Designing a minibinder against a bacterial RNA 2',3'-cyclic phosphodiesterase

The starting design is a 92-residue minibinder that rests its first helix and fifth strand against a bacterial RNA 2',3'-cyclic phosphodiesterase. Every structure and outcome here is a computational model's view of the interface, with no laboratory measurement behind it.

Target sequence: MAVRSFIALALSDEVRTVLTELLVELSRTGAPVKWVEPENLHLTLKFLGEVPEGQITEIVAALGAVARATPAFTFTVRGVGGFPDLRRPRVLWVGVDAPRELLQLHRMVEAAMERLGFPPEKRAFHPHITLGRVKTFNGLAAVLTVLQRYAGAMFGVTVARQLTLFRSDLSREGPTYTPLAHLPFGG

Starting design: DDDLSDEDFEKLKYFILEVYFYFLKNREKYVKEAKEEVLKGKEFKFKEKFENEDGIKAYIKAKVDKKEKTVLFYMIYLFKGKEYIQYSLEKL

This is the structural model for those sequences.
Amino acid sequence: MAVRSFIALALSDEVRTVLTELLVELSRTGAPVKWVEPENLHLTLKFLGEVPEGQITEIVAALGAVARATPAFTFTVRGVGGFPDLRRPRVLWVGVDAPRELLQLHRMVEAAMERLGFPPEKRAFHPHITLGRVKTFNGLAAVLTVLQRYAGAMFGVTVARQLTLFRSDLSREGPTYTPLAHLPFGG
Amino acid sequence: DDDLSDEDFEKLKYFILEVYFYFLKNREKYVKEAKEEVLKGKEFKFKEKFENEDGIKAYIKAKVDKKEKTVLFYMIYLFKGKEYIQYSLEKL
Repeated sequence: MAVRSFIALALSDEVRTVLTELLVELSRTGAPVKWVEPENLHLTLKFLGEVPEGQITEIVAALGAVARATPAFTFTVRGVGGFPDLRRPRVLWVGVDAPRELLQLHRMVEAAMERLGFPPEKRAFHPHITLGRVKTFNGLAAVLTVLQRYAGAMFGVTVARQLTLFRSDLSREGPTYTPLAHLPFGG
Repeated sequence: DDDLSDEDFEKLKYFILEVYFYFLKNREKYVKEAKEEVLKGKEFKFKEKFENEDGIKAYIKAKVDKKEKTVLFYMIYLFKGKEYIQYSLEKL
């Protein structure tokens, strides 16, 4: 049996609270968007795809070693957007200013997973935080009005203190995320 | 309503992120340049060209609002005959 898995950073309580307030406001519009649950807001480091269930323990051990070698660091959460743009977005997101420490962590995660047989990502690492996935374009006007008020916003600085291995379960209603492991940083 | 294929959407998303992070890294420089050019009565024009292996091109323009003391940056992406626009509003 295979488990769709990815490796991510959680947000600090302070930033998560600010983004939760934004998500509450957005969800009250009634728009046809599958919003990420606030407790599951995350910055993805690497998607692993379908992982054999028997390999999860090995992955957790390797990520634990990376985490123990990583001191806690900070990163900034700012800006809002939509892919491919805000006229007819498929994905709504907030941006991240990536410090050198985050880029180093990403390289260590890539190297550790490559040793376990997961191909390294060839494209540059551009972290962001997904807020939600749009189901249909009708009914988005209120969402876009809310996001417009947050243009140029700084949501805060988060302290990264652990890696999280998530499973992702895809349904007709979109993905749901379940933490499989939390791997605390060393310093 | 010509929706992008899932593959083309992912290509475009990654390139948008790439240009956006490049803009963020250089944000203060671009705000200063935009302010200087518009105050001199000139239109702000980015000289940098962005293009990737997938044939996606991008360029950046700016509009200064002296009353509101803001700069609105337009990051314009060209892919398969269509235009996509990202905005960044910055304070002067």

The binder's helix lies across target F83 and P84 and reaches W93, H126 and H128. Its strand runs beside the target loop spanning P84 to R87, while acidic binder residues pair with target R78, R88 and R90. Each variant is compared with the reference, the best design so far.

1. Does Y84K make binding tighter, looser or the same? Prediction: much looser. In the reference, this tyrosine on the binder's fifth strand packs against target P84 and D85; with lysine, no reliable binding arrangement emerges. Aromatic rings stack well on proline, and a possible charge pairing with D85 seems a poor replacement.

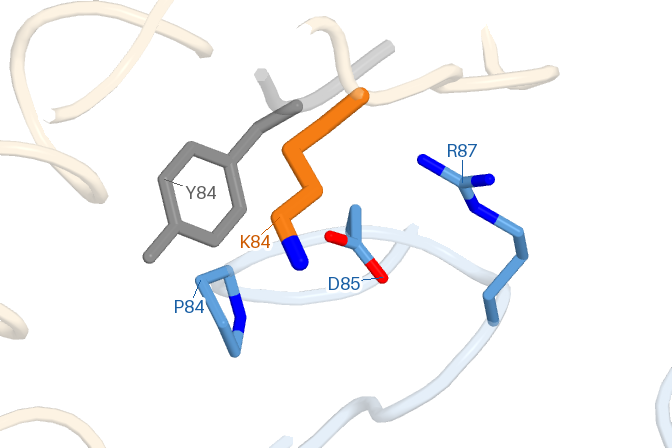
Y84K beside target P84, D85 and R87, with the old side chain gray, the new one orange and target residues blue. Dashes in these pictures mark polar contacts in a single prediction; the text follows the consensus of the predictions, so the two can differ.

2. Would L4F, E10R and Y20S together give a stronger or weaker binder? Prediction: far weaker, with no dependable placement. Binder loop residue L4 normally touches target P84 and hydrogen-bonds through its backbone to R90. On the helix, E10 grazes target R123 and Y20 leans on W93. Extra bulk, charge repulsion or the missing ring could each be responsible.

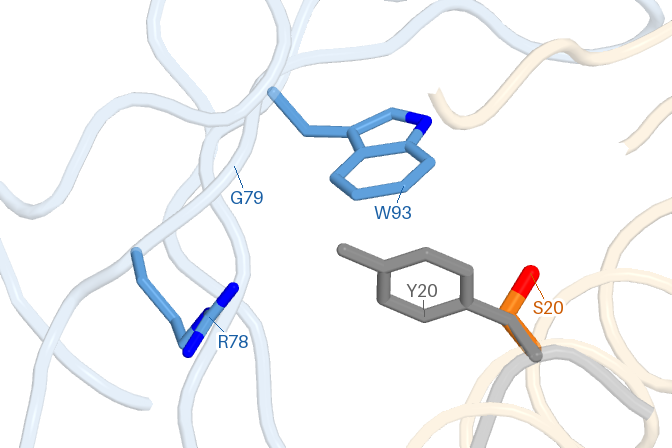
Y20S overlaid on the earlier pose, near target R78, G79 and W93.

3. Do D6W, K13S and Y87D help the binder stick? Prediction: no, binding is much worse, and the model cannot settle on a complex. The substitutions remove helix residue D6's salt bridge to target R90 and shorten K13, which lies against target F83. Binder Y87, on the fifth strand, has no stable contact to lose. Their separate effects are unknown.

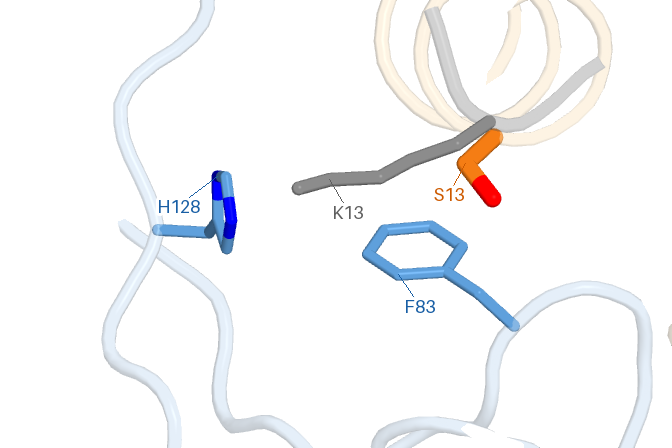
K13S overlaid on the earlier pose, near target F83 and H128.

4. Can L12K, F21L and Y87I be regarded as beneficial? Prediction: no, they are strongly detrimental, leaving the binder's position uncertain. On the reference helix, L12 covers target P84, and F21 meets V96, H126 and P127; binder Y87 makes no lasting contact. A charge in one nonpolar patch and a smaller side chain in another plausibly hurt, though neither is tested alone.

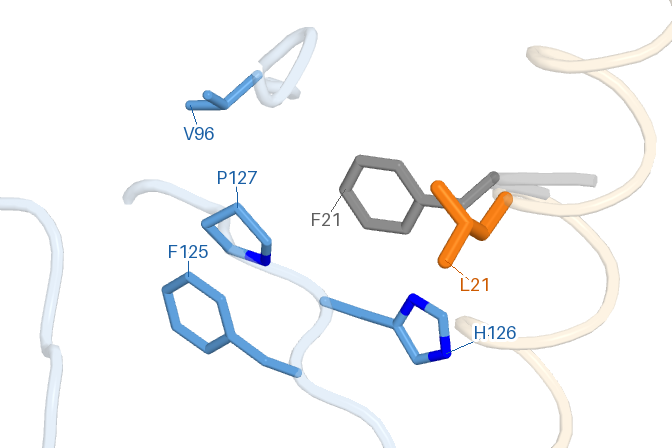
F21L overlaid on the earlier pose, near target V96, F125, H126 and P127.

5. What should we expect from K13N, L17R and Y84E? Prediction: likely severely impaired relative to the reference. Binder K13 ordinarily touches target F83, L17 fits among F83, H126 and H128, and Y84 covers P84 and D85. The variant has no convincing pose, perhaps because polar or charged groups now occupy all these packing sites.

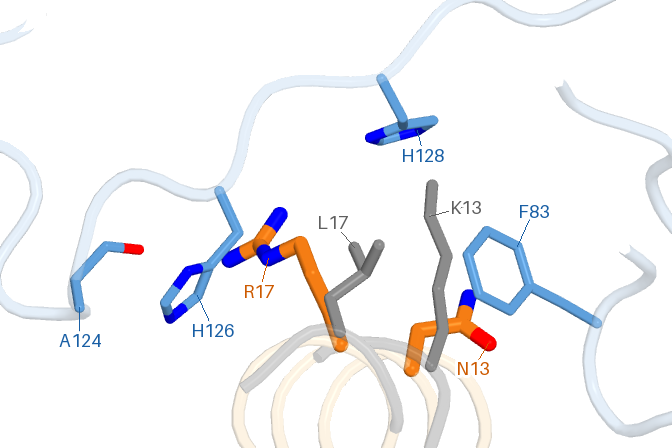
L17R and K13N overlaid on the earlier pose, near target F83, A124, H126 and H128.

6. How does K13V fare against the target? Prediction: it fares far worse. The binder's lysine lies against target F83, whereas valine yields no trustworthy complex. Being hydrophobic is apparently not enough: valine lacks lysine's reach and positive charge, and it is less comfortable in a helix.

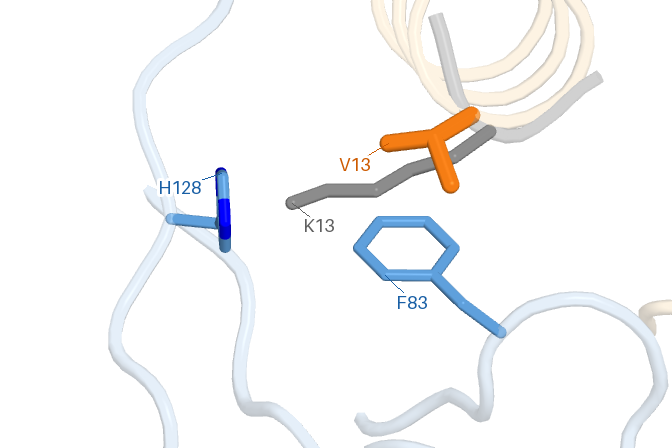
K13V near target F83 and H128.

7. What is the verdict on I16M: tighter, looser or the same? Prediction: looser. The isoleucine on the binder's helix sits against target F83 and P84, and with methionine the docking becomes uncertain. Both are nonpolar, so this patch may prefer a compact, branched shape to a flexible chain.

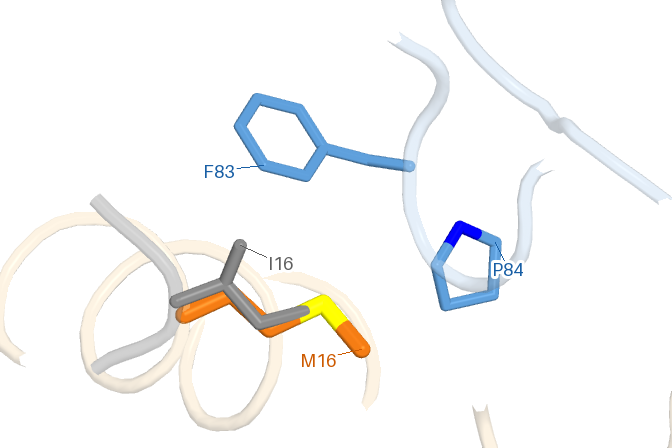
I16M near target F83 and P84.

8. With I85T, is the binder stronger or weaker? Prediction: stronger. This residue on the binder's fifth strand keeps its backbone hydrogen bond to target D85 but stops packing against R87. Threonine retains the branching that suits a strand, and its hydroxyl may suit these charged surroundings, although no new contact at this position accounts for the gain. I85T joins the reference.

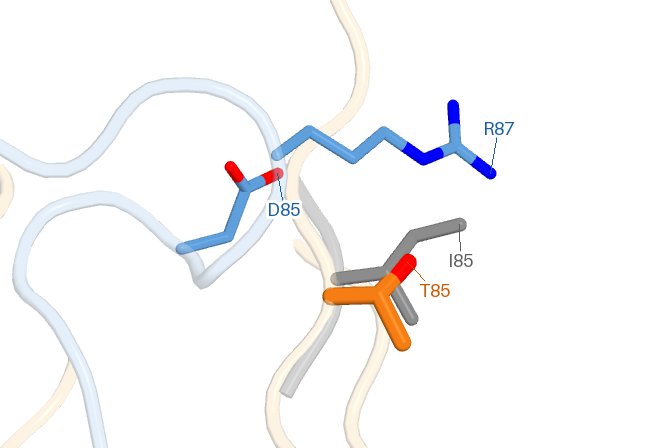
I85T near target D85 and R87.

9. Does K69G improve the binder's hold? Prediction: no, it makes binding worse. Neither lysine nor glycine at this position on the binder's fourth strand touches the target consistently, so contacts do not explain the decline. Glycine's flexibility may loosen the strand.

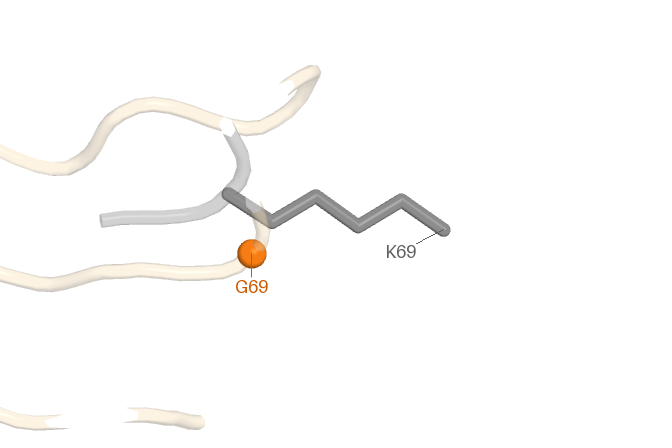
K69G, with no target residue close enough to draw.

10. Is Y74P beneficial for engaging the target? Prediction: no, it is highly detrimental. The tyrosine, also on the binder's fourth strand, has no persistent target contact, yet the variant cannot be placed with confidence. Proline lacks a backbone hydrogen-bond donor and may disturb the sheet in this particular sequence, but the contacts offer no explanation.

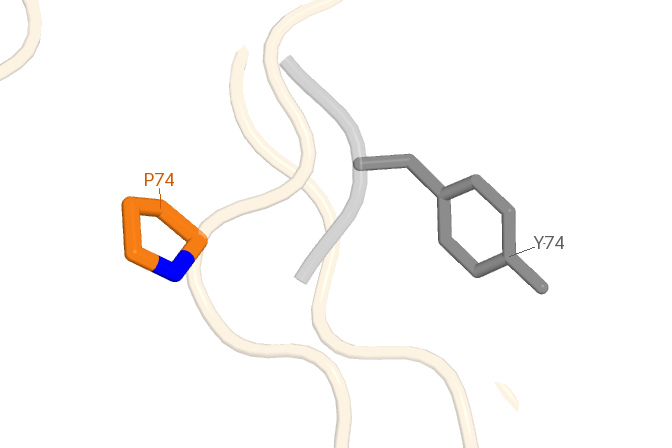
Y74P overlaid on the earlier pose, with no target residue close enough to draw.

11. What outcome is expected from D1Y, D2F and Y14N? Prediction: likely greatly impaired, with no well-defined complex. At the reference's N-terminus, D1 brushes target R88 and R90, and D2 touches F137. On the helix, Y14 rests on target R123 and H126 and hydrogen-bonds to the A124 backbone. Losing negative charge near arginines could matter, as could losing the tyrosine ring.

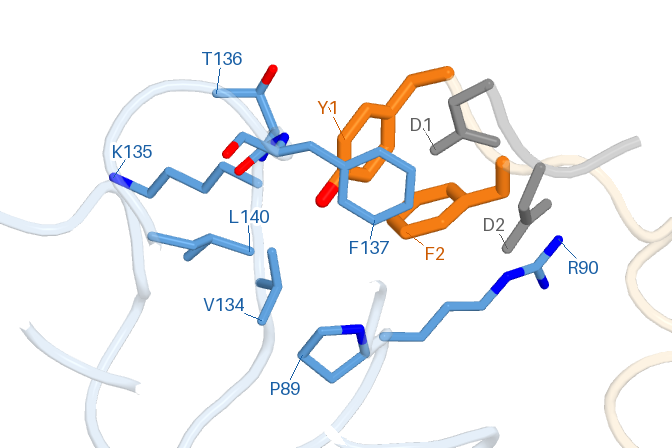
D1Y and D2F near target P89, R90, V134, K135, T136, F137 and L140.

12. How does Q86V compare with the reference? Prediction: it fares much worse. From the binder's fifth strand, glutamine hydrogen-bonds to the backbone of target G82 and P84. Valine is shorter and has no polar side-chain group, which probably explains why the variant finds no secure pose.

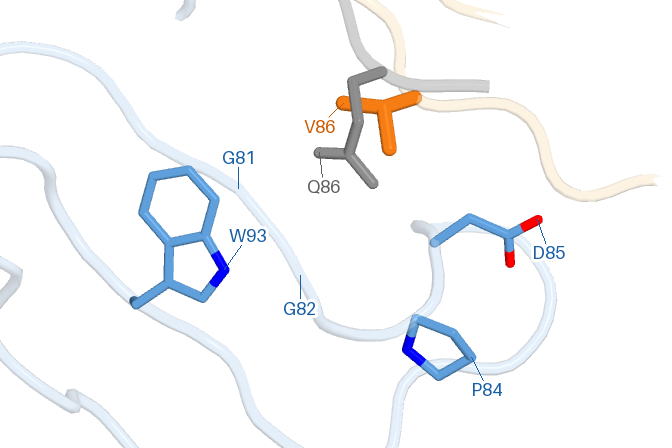
Q86V near target G81, G82, P84, D85 and W93.

13. Do F15M, E37K and Y74P together tighten binding, loosen it or leave it unchanged? Prediction: they tighten it. Binder positions 15 and 37 in the helix and 74 in the sheet make no regular target contact, before or after. Elsewhere, binder Y20 gains a hydrogen bond to the target R78 backbone, R27 packs against R78, and T85 pairs backbone to backbone with target L86. Binder Q86 gives up its bond to target P84. The effect appears indirect, and since Y74P alone is so damaging, its consequences seem to depend on the accompanying substitutions. All three are carried forward, with none individually credited.

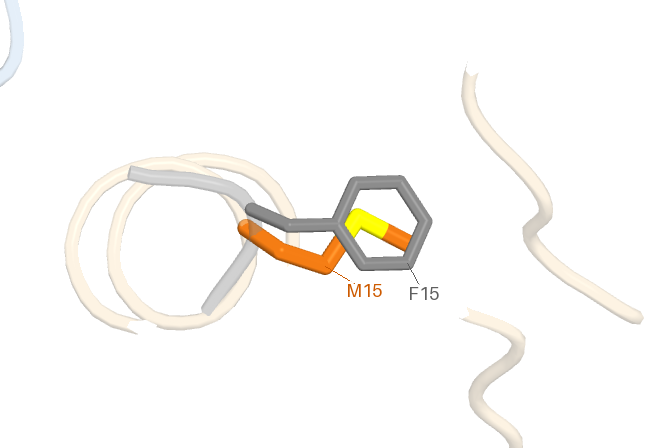
F15M, with no target residue close enough to draw.

14. Would F9D, K13Y and Q86Y make a stronger or weaker binder? Prediction: much weaker, with no credible docking. In the reference, helix residue F9 contacts target F83, P84 and R90, K13 touches F83, and Q86 bonds to the G82 backbone. Aspartate cannot reproduce the ring's packing, and the tyrosines may be too bulky, but the blame cannot be divided.

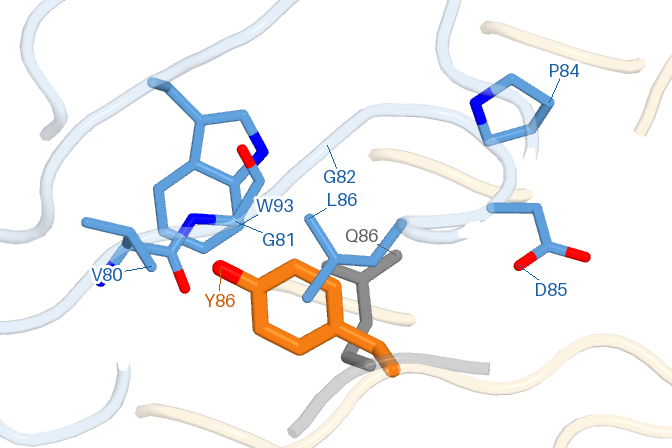
Q86Y overlaid on the earlier pose, near target V80, G81, G82, P84, D85, L86 and W93.

15. Does F46L make the binder stick better? Prediction: yes, it improves binding. This binder loop position stays clear of steady target contact with either side chain. However, binder K25 gains a salt bridge to target D97 and a hydrogen bond to the A98 backbone, and binder Y87 now meets target A151. The smaller leucine may let the binder settle differently. F46L is kept.

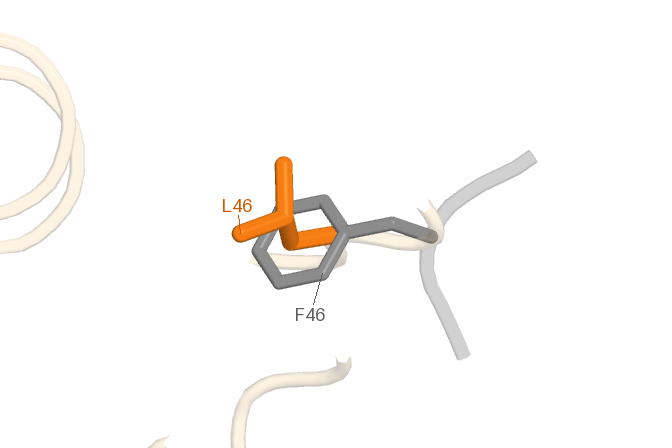
F46L, with no target residue close enough to draw.

The best design overall carries F15M, E37K, F46L, Y74P and I85T. It is predicted to bind far better than the start, with a confidently modelled interface.

Final design: DDDLSDEDFEKLKYMILEVYFYFLKNREKYVKEAKEKVLKGKEFKLKEKFENEDGIKAYIKAKVDKKEKTVLFPMIYLFKGKEYTQYSLEKL

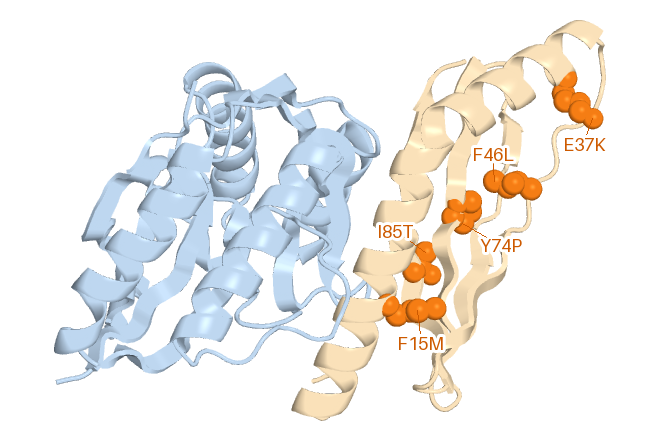
The final complex, with the target pale blue, the binder pale orange and side chains that differ from the start as orange spheres.

What does this target want? The predictions favor close packing around its F83 and P84. Single substitutions support a long lysine at binder position 13, a branched isoleucine at 16 and an aromatic tyrosine at 84. Binder L4, F9, L12 and L17 complete that patch, with Y14, Y20 and F21 extending it to target R123, W93 and H126, although these are changed only in combinations.

Along the binder's fifth strand, the predictions favor polar side chains: glutamine at 86 to reach the target G82 backbone, and threonine at 85, which in the final model also hydrogen-bonds to target R87. At the edges, that model pairs binder D2 with target R90 and binder K25 with target D97.

The predictions argue against shortening or charging the nonpolar packing residues, replacing binder Q86 with valine, or putting glycine at binder position 69. Substitutions away from the interface can help, but they need judging in context: proline at binder position 74 is part of an improvement with M15 and K37 and is strongly disfavored without them.